A leucine in a loop, flanked by alanines, stands out at this site on the target, a multi-ubiquitin domain-containing protein. Nearby strands add threonines, tyrosines, a lysine and an arginine. The binder was a nanobody, numbered here sequentially along its chain, as is the target. Every structure and every change in binding was computed, and none was checked by measurement.

Target sequence: MPQPHEIKITVTSALAEHPYQHDYDPQVTATSVLSDSLTAFGFASDGTTRYYLFHDGHEIPPEATVGELAGHAKALHLKLRTETTNG

Starting nanobody: QLQLVESGGGLVQAGGSLRLSCTASGSPYAMGWFRQGPGKEREFVAVILWSSGSTYYVDSVKGRFTISRDNAKNTLYLQMNSLKSEDTAVYYCAALASSNDVDYKYWGKGTRVTVSS

Folding the sequences together gives this model.
């Protein structure tokens, strides 16, 4: 179970078999959650693929905190999406 | 509406190789392979982003399976080497039509791979 003030984050990706789950303090940023998710999925930065987090149909700003996204909820589901630049 | 047709399944001895193909009726954002073994849920195998060619694999097939595509033919491939009995499954081709899709909505009917010892 998470600590009383932590928020359970689940990140899913169409490019990975299993979700990433972790309990975060509310002040942790979306940037940190994204970085952890990429490590958990084994996704490498290669300069052609941009990874970003999505919540409720909207891209999450990198500076947004877990607490701001969750509001009063104790759990949050985020989706990892990609964008390809081809150069 | 993408239509996907798999081919190339068959019976192969353990340690052998097999190449699957999937032809798409149009250009997707990404295409990949899933498989469903006997009595098991469908599982992710591999996916390729169509324009860049970036690839993603489940750990159990890394180093043995290679996903690739031919943009001119709208065809996806899966080269399966060092096959094991646990690779026995119906293999499905699947596609993401756009970068906004988070779930695979387009599926082929599957091609059966049986690996015998």
């Amino acid at each position: 179970m998470p600590q009383p003030h932590e928020i359970k984050i689940t990140v899913t990706s169409a490019l990975a078999e299993h979700p990433y789950q972790h309990d975060y303090d509310p002040q942790v940023t979306a940037t940190s959650v994204l970085s952890d998710s990429l490590t958990a999925f084994g996704f490498a930065s290669d300069g052609t693929t941009r990874y970003y987090l999505f919540h409720d149909g909207h891209e999450i700003p990198p500076e947004a905190t877990v607490g701001e996204l969750a509001g009063h909820a104790k759990a949050l589901h985020l989706k990892l999406r990609t964008e390809t630049t081809n150069g | 509406q993408l239509q996907l047709v798999e081919s190339g399944g068959g019976l192969v001895q353990a340690g052998g190789s097999l190449r699957l193909s999937c032809t798409a009726s149009g250009s997707p954002y990404a295409m990949g392979w899933f498989r469903q073994g006997p009595g098991k849920e469908r599982e992710f195998v591999a996916v390729i982003l169509w324009s860049s060619g970036s690839t993603y694999y489940v750990d159990s097939v890394k180093g043995r399976f290679t996903i690739s595509r031919d943009n001119a033919k709208n065809t996806l491939y899966l080269q399966m080497n060092s096959l094991k009995s646990e690779d026995t499954a119906v293999y499905y081709c699947a596609a993401l039509a756009s970068s906004n899709d988070v779930d695979y909505k387009y599926w082929g009917k599957g091609t059966r791979v049986t690996v015998s010892s």

In the starting model, the nanobody's Phe44, Val47 and Tyr56 gathered around that leucine, Leu15. Its Leu96 and Tyr104 covered target Ala14, and its Val102 lay against target Lys79 and Arg81.

Relative to the starting nanobody, Y56A+S99N was predicted to disfavor complex formation. Binder Tyr56 had rested against target Leu15, Phe43 and Tyr51, hydrogen bonding to the last, whereas Ser99 only grazed target Arg81 and Thr82. The variant could not be placed reliably, but losing the ring seemed the likelier cause.

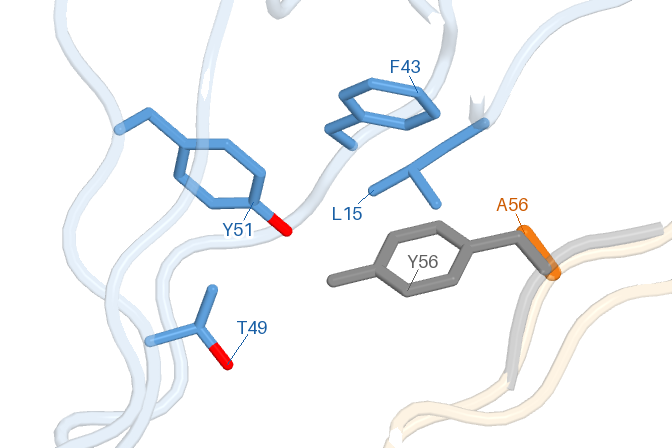
Y56A is overlaid on the earlier pose beside target Leu15, Phe43 and Tyr51, with the old side chain gray, the new one orange and target residues blue. Dashes in these pictures mark polar contacts in a single prediction; the text goes by what most predictions agree on, which may be fewer bonds.

Judged against the start, the V47I+L96V design's predicted hold was looser. Binder Val47 had touched target Leu15, and binder Leu96 target Ala14. Both swaps kept hydrophobic character, so shape may have mattered around this loop, though there was no dependable pose to check.

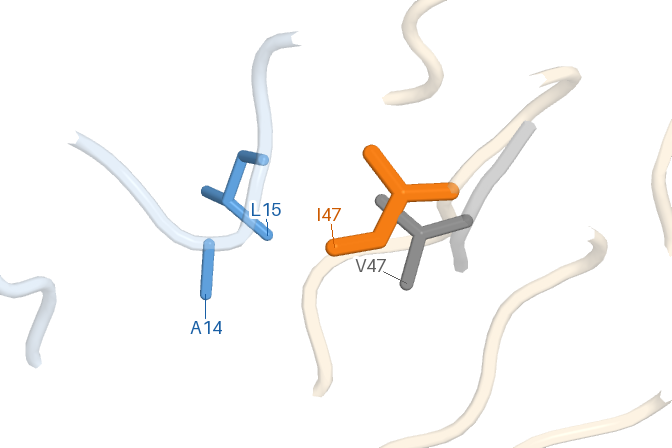
V47I is laid onto the earlier pose near target Ala14 and Leu15.

With L96Y+Y104M, computed binding came out weaker than at the start. Both original side chains had leaned on target Ala14, and Tyr104 had hydrogen bonded to its backbone. Methionine lacks that hydroxyl, and tyrosine at 96 might have crowded the loop, but the uncertain model could not settle this.

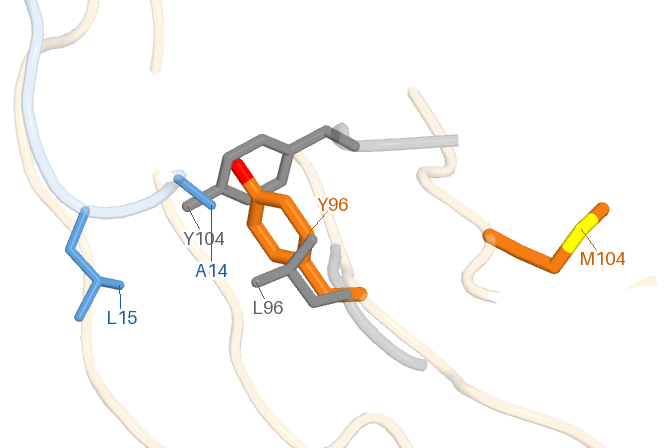
L96Y and Y104M are superimposed on the earlier pose by target Ala14 and Leu15.

Relative to the start, Y29F+V102D was predicted to favor complex formation greatly, and it became the current lead. Binder Asp102 kept the valine's contact with target Lys79 and formed a salt bridge with Arg81. Binder Phe29 lost the tyrosine's hydrogen bond to target Thr82 and merely brushed Thr82 and Thr84. Placing a carboxylate beside basic residues was the natural explanation, although the swaps were not tested apart.

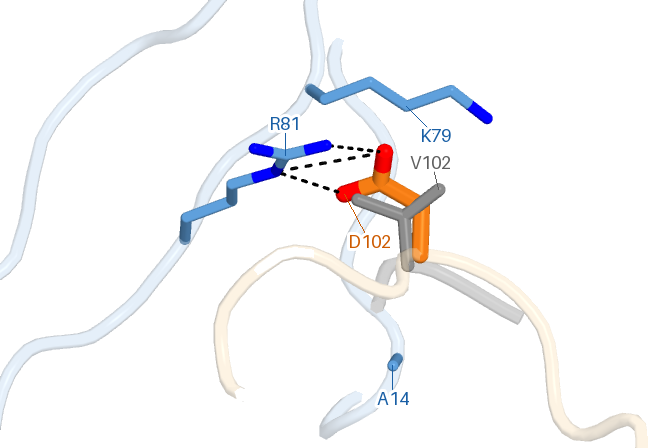
V102D is shown with target Ala14, Lys79 and Arg81.

Judged against the current lead, the S51D+S54P+N100Y design's modelled hold was firmer, and these swaps were carried forward too. Binder Asp51 lost a faint contact with target Thr84, and Pro54 gave up a hydrogen bond to target Asp46. Binder Tyr100 kept the asparagine's backbone hydrogen bond to target Arg81, while Phe29 settled against target Thr82. Proline may have stiffened its loop, but the contacts did not really explain the gain.

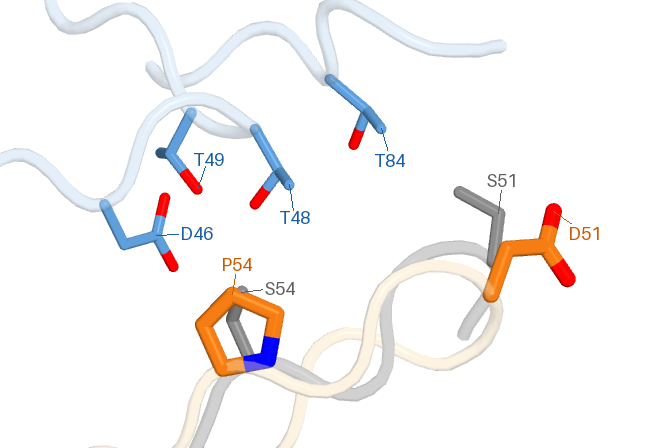
S54P and S51D appear with target Asp46, Thr48, Thr49 and Thr84.

With F29A+P54S, predicted binding came out far weaker than for the current lead, and no trustworthy pose emerged. Binder Phe29 had lain on target Thr82, while Pro54 had skimmed target Asp46, Thr48 and Thr49. Alanine would offer much less surface and serine would free the backbone, so either could have contributed.

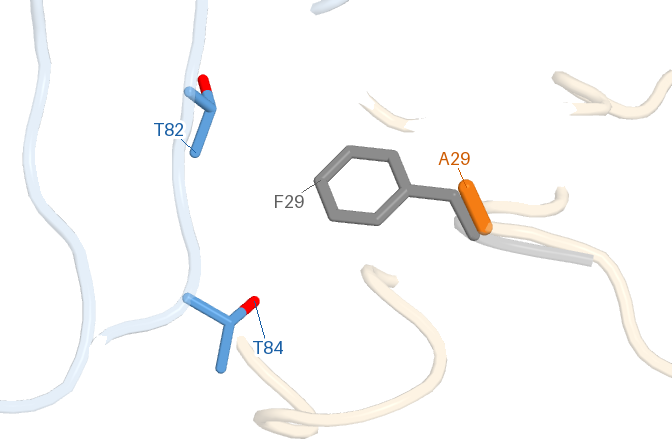
F29A is laid onto the earlier pose next to target Thr82 and Thr84.

Relative to the current lead, Y56S+S99M was predicted to disfavor the complex strongly. The new contacts were uncertain, but binder Ser99 had been marginal, whereas Tyr56 had covered target Leu15 and Phe43 and hydrogen bonded to Tyr51. Serine keeps a hydroxyl, yet was presumably too short to do either job.

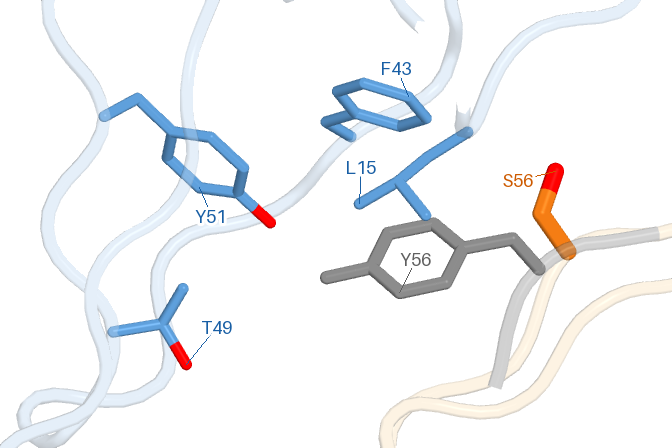
Y56S is shown among target Leu15, Phe43, Thr49 and Tyr51.

The F29Y+P54S+Y100D design's computed hold was far looser than the current lead's, and its placement was unresolved. The swaps altered the ring on target Thr82, the proline near target Asp46 and the residue bonded to target Arg81. That bond came from the backbone of binder Tyr100, so an acidic side chain there would not necessarily have reached the arginine.

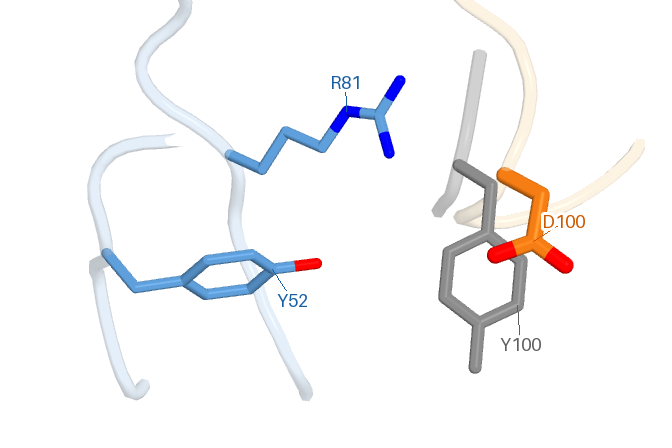
Y100D is overlaid on the earlier pose near target Tyr52 and Arg81.

With L49F+S99D, modelled binding came out much weaker than for the current lead. Binder Leu49 had nestled against target Leu15, and Ser99 had lightly met target Arg81 and Thr82. Phenylalanine may have been too bulky, or aspartate poorly accommodated; without a credible pose, both remained guesses.

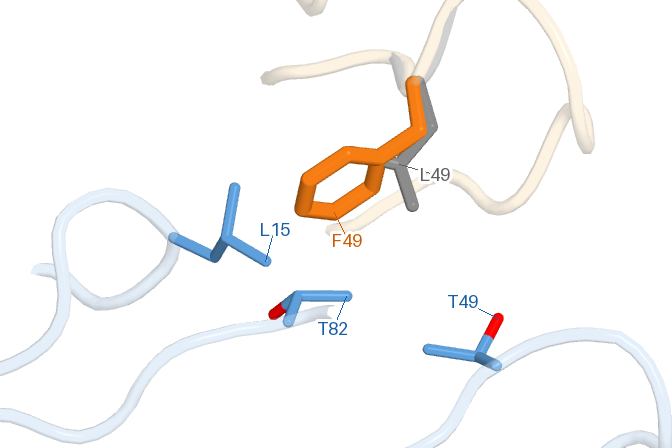
L49F is superimposed on the earlier pose with target Leu15, Thr49 and Thr82.

Relative to the current lead, P54E+S99T was computed to disfavor complex formation heavily. Binder Thr99 turned a glancing contact into a hydrogen bond to the backbone of target Thr82. However, Glu54 brought negative charge close to target Asp46, where proline had been neutral, and repulsion plausibly outweighed the new bond.

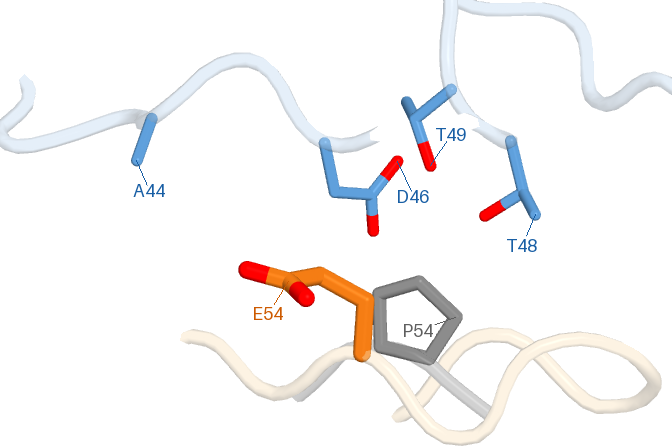
P54E appears beside target Asp46, Thr48 and Thr49.

Judged against the current lead, the P54S+Y100W+D102V design's predicted grip was looser. Binder Val102 still touched target Lys79 and Arg81, but the salt bridge was gone, and Ser54 only grazed target Thr49. Binder Trp100 traded its backbone hydrogen bond for packing against target Phe54 and Arg81. Elsewhere, the backbone of binder Ser99 bonded to Arg81 and binder Asp103 formed a salt bridge with Lys79, perhaps cushioning the loss.

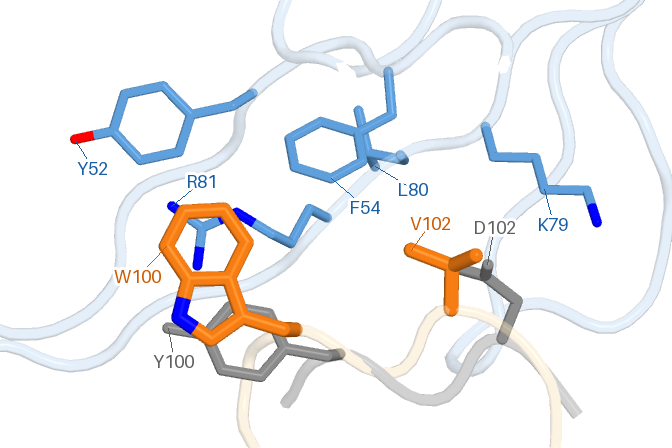
D102V and Y100W are shown with target Tyr52, Phe54, Lys79 and Arg81.

With S52D+D102Y, predicted binding came out far weaker than for the current lead. The nanobody adopted a different pose, with Tyr102 spread across target Thr12, Ser13, Ala14, Lys79 and Arg81. Binder Asp52 lost the serine's slight contact with target Thr48 and Thr84. Broader packing apparently did not replace the charge pair, though Asp52 may have shared the blame.

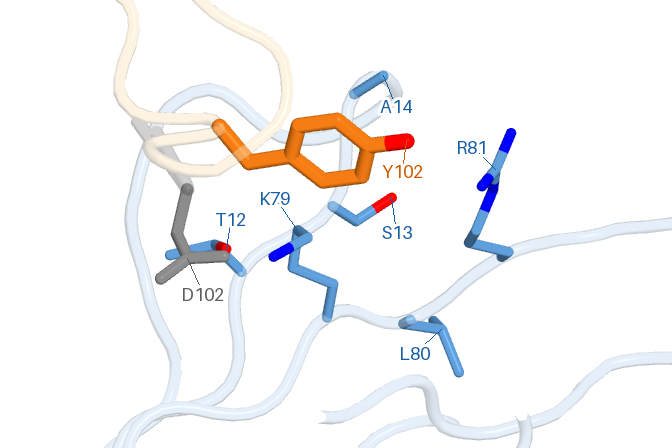
D102Y is shown with the old binder laid onto the new pose, near target Thr12, Ser13, Ala14, Lys79 and Arg81.

Relative to the current lead, L96R+A97L+S98L was predicted to disfavor association severely, and it gave no reliable pose. Binder Leu96 had covered target Ala14, while Ala97 and Ser98 had made no lasting target contact. A long, charged arginine would seem a poor partner for a methyl group, and the added leucines could have reshaped the binder's loop.

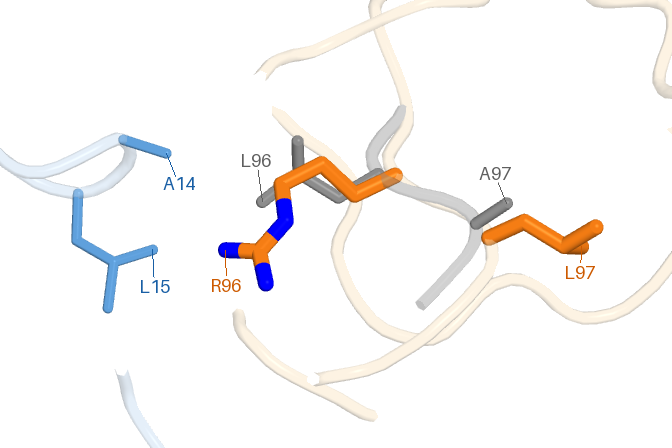
L96R and A97L are laid onto the earlier pose by target Ala14 and Leu15.

The F29Y+P54S+Y100G design's modelled hold was neither appreciably firmer nor looser than that of the current lead, which was retained. Binder Tyr29 hydrogen bonded to the side chain and backbone of target Thr82, and Ser54 to target Asp46, Thr48 and Thr49. Binder Gly100 preserved the backbone bond to target Arg81, and Tyr56 regained packing against target Tyr51. This design differed from F29Y+P54S+Y100D only at position 100, which singled out aspartate there as costly compared with glycine.

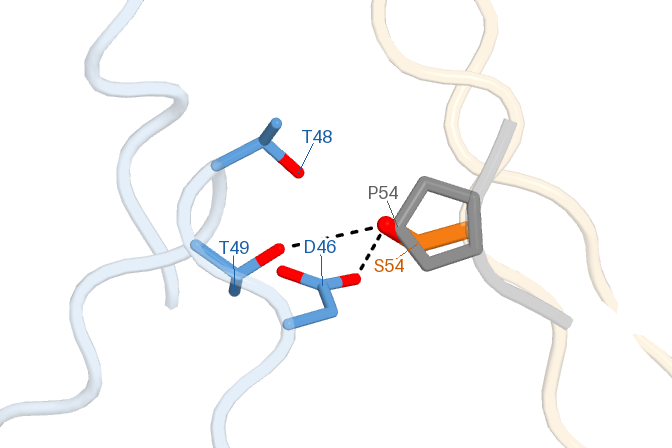
P54S appears with target Asp46, Thr48 and Thr49.

With P28A+F29Y+D102A, computed binding came out far weaker than for the current lead. Binder position 28 had no steady target contact before or after, and Tyr29 again hydrogen bonded to target Thr82. Binder Ala102 still reached target Lys79 but could not pair with Arg81. The missing salt bridge was the likeliest cause, though removing Pro28 might also have loosened its loop.

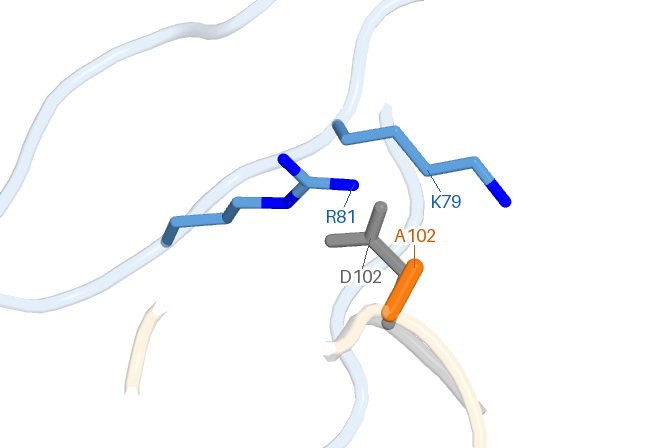
D102A is shown beside target Lys79 and Arg81.

Relative to the current lead, F29E+Y100I was predicted to disfavor the complex strongly, leaving its geometry uncertain. Glutamate put a charge where the binder's ring had met target Thr82. Isoleucine, branched near the main chain, might have disturbed the backbone bond to target Arg81.

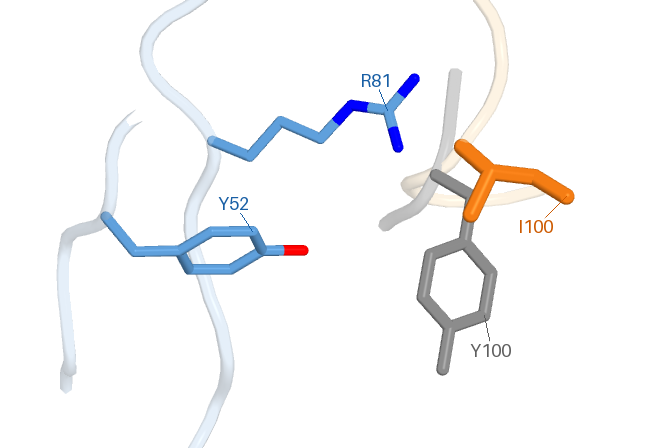
Y100I is overlaid on the earlier pose with target Tyr52 and Arg81.

Judged against the current lead, the S52T+D102W design's expected hold was much looser, and it found no convincing placement. Binder Ser52 had only skimmed target Thr48 and Thr84, so suspicion fell on the bulky tryptophan, which removed the carboxylate paired with target Arg81.

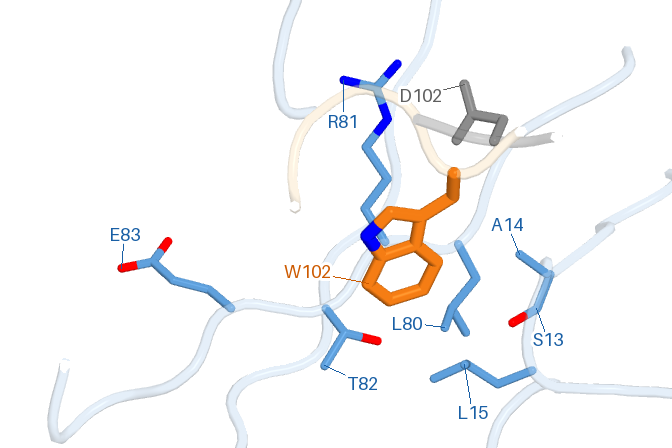
D102W is laid onto the earlier pose near target Ala14, Leu15, Arg81 and Thr82.

With S52T+Y56M+D102Y, predicted binding came out far weaker than for the current lead. Besides altering the peripheral Ser52, this design removed both the ring against target Leu15 and Phe43 and the charge facing target Arg81. No dependable pose resulted, and either loss might have sufficed.

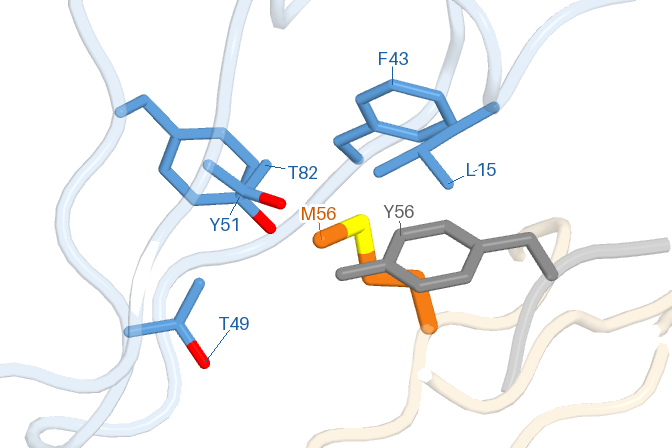
Y56M appears among target Leu15, Phe43, Thr49 and Tyr51.

The best design overall carried Y29F+S51D+S54P+N100Y+V102D. It was predicted to bind far better than the starting nanobody, although its modelled interface was only moderately certain.

Final nanobody: QLQLVESGGGLVQAGGSLRLSCTASGSPFAMGWFRQGPGKEREFVAVILWDSGPTYYVDSVKGRFTISRDNAKNTLYLQMNSLKSEDTAVYYCAALASSYDDDYKYWGKGTRVTVSS

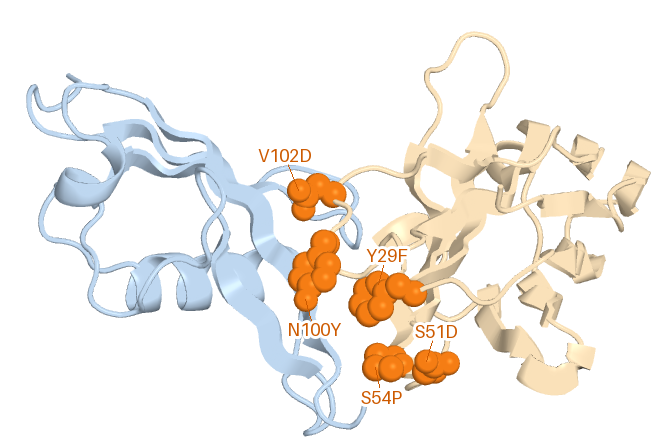
The whole final complex is shown with the target pale blue, the binder pale orange and the side chains that differ from the start as orange spheres.

The predictions favored a binder that enclosed the target's hydrophobic loop and answered its basic strand with an acid. On the binder, Phe44, Val47, Leu49 and Tyr56 surrounded target Leu15, while Leu96 and Tyr104 covered target Ala14. Tyrosine suited positions 56 and 104, apparently by combining packing with hydrogen bonds to target Tyr51 and the Ala14 backbone, respectively. Aspartate was preferred at 102, opposite target Arg81, and every design that replaced it fell behind, though always alongside other swaps.

There was more latitude elsewhere on the binder. The best-placed combinations had phenylalanine or tyrosine at 29 against target Thr82, proline or serine at 54, and tyrosine or glycine at 100, where the backbone made the contact. The predictions argued against aspartate at 100 and, less directly, against an acid at 54 beside target Asp46, losing the ring at 29 or 56, and resizing the hydrophobic side chains around target Ala14 and Leu15.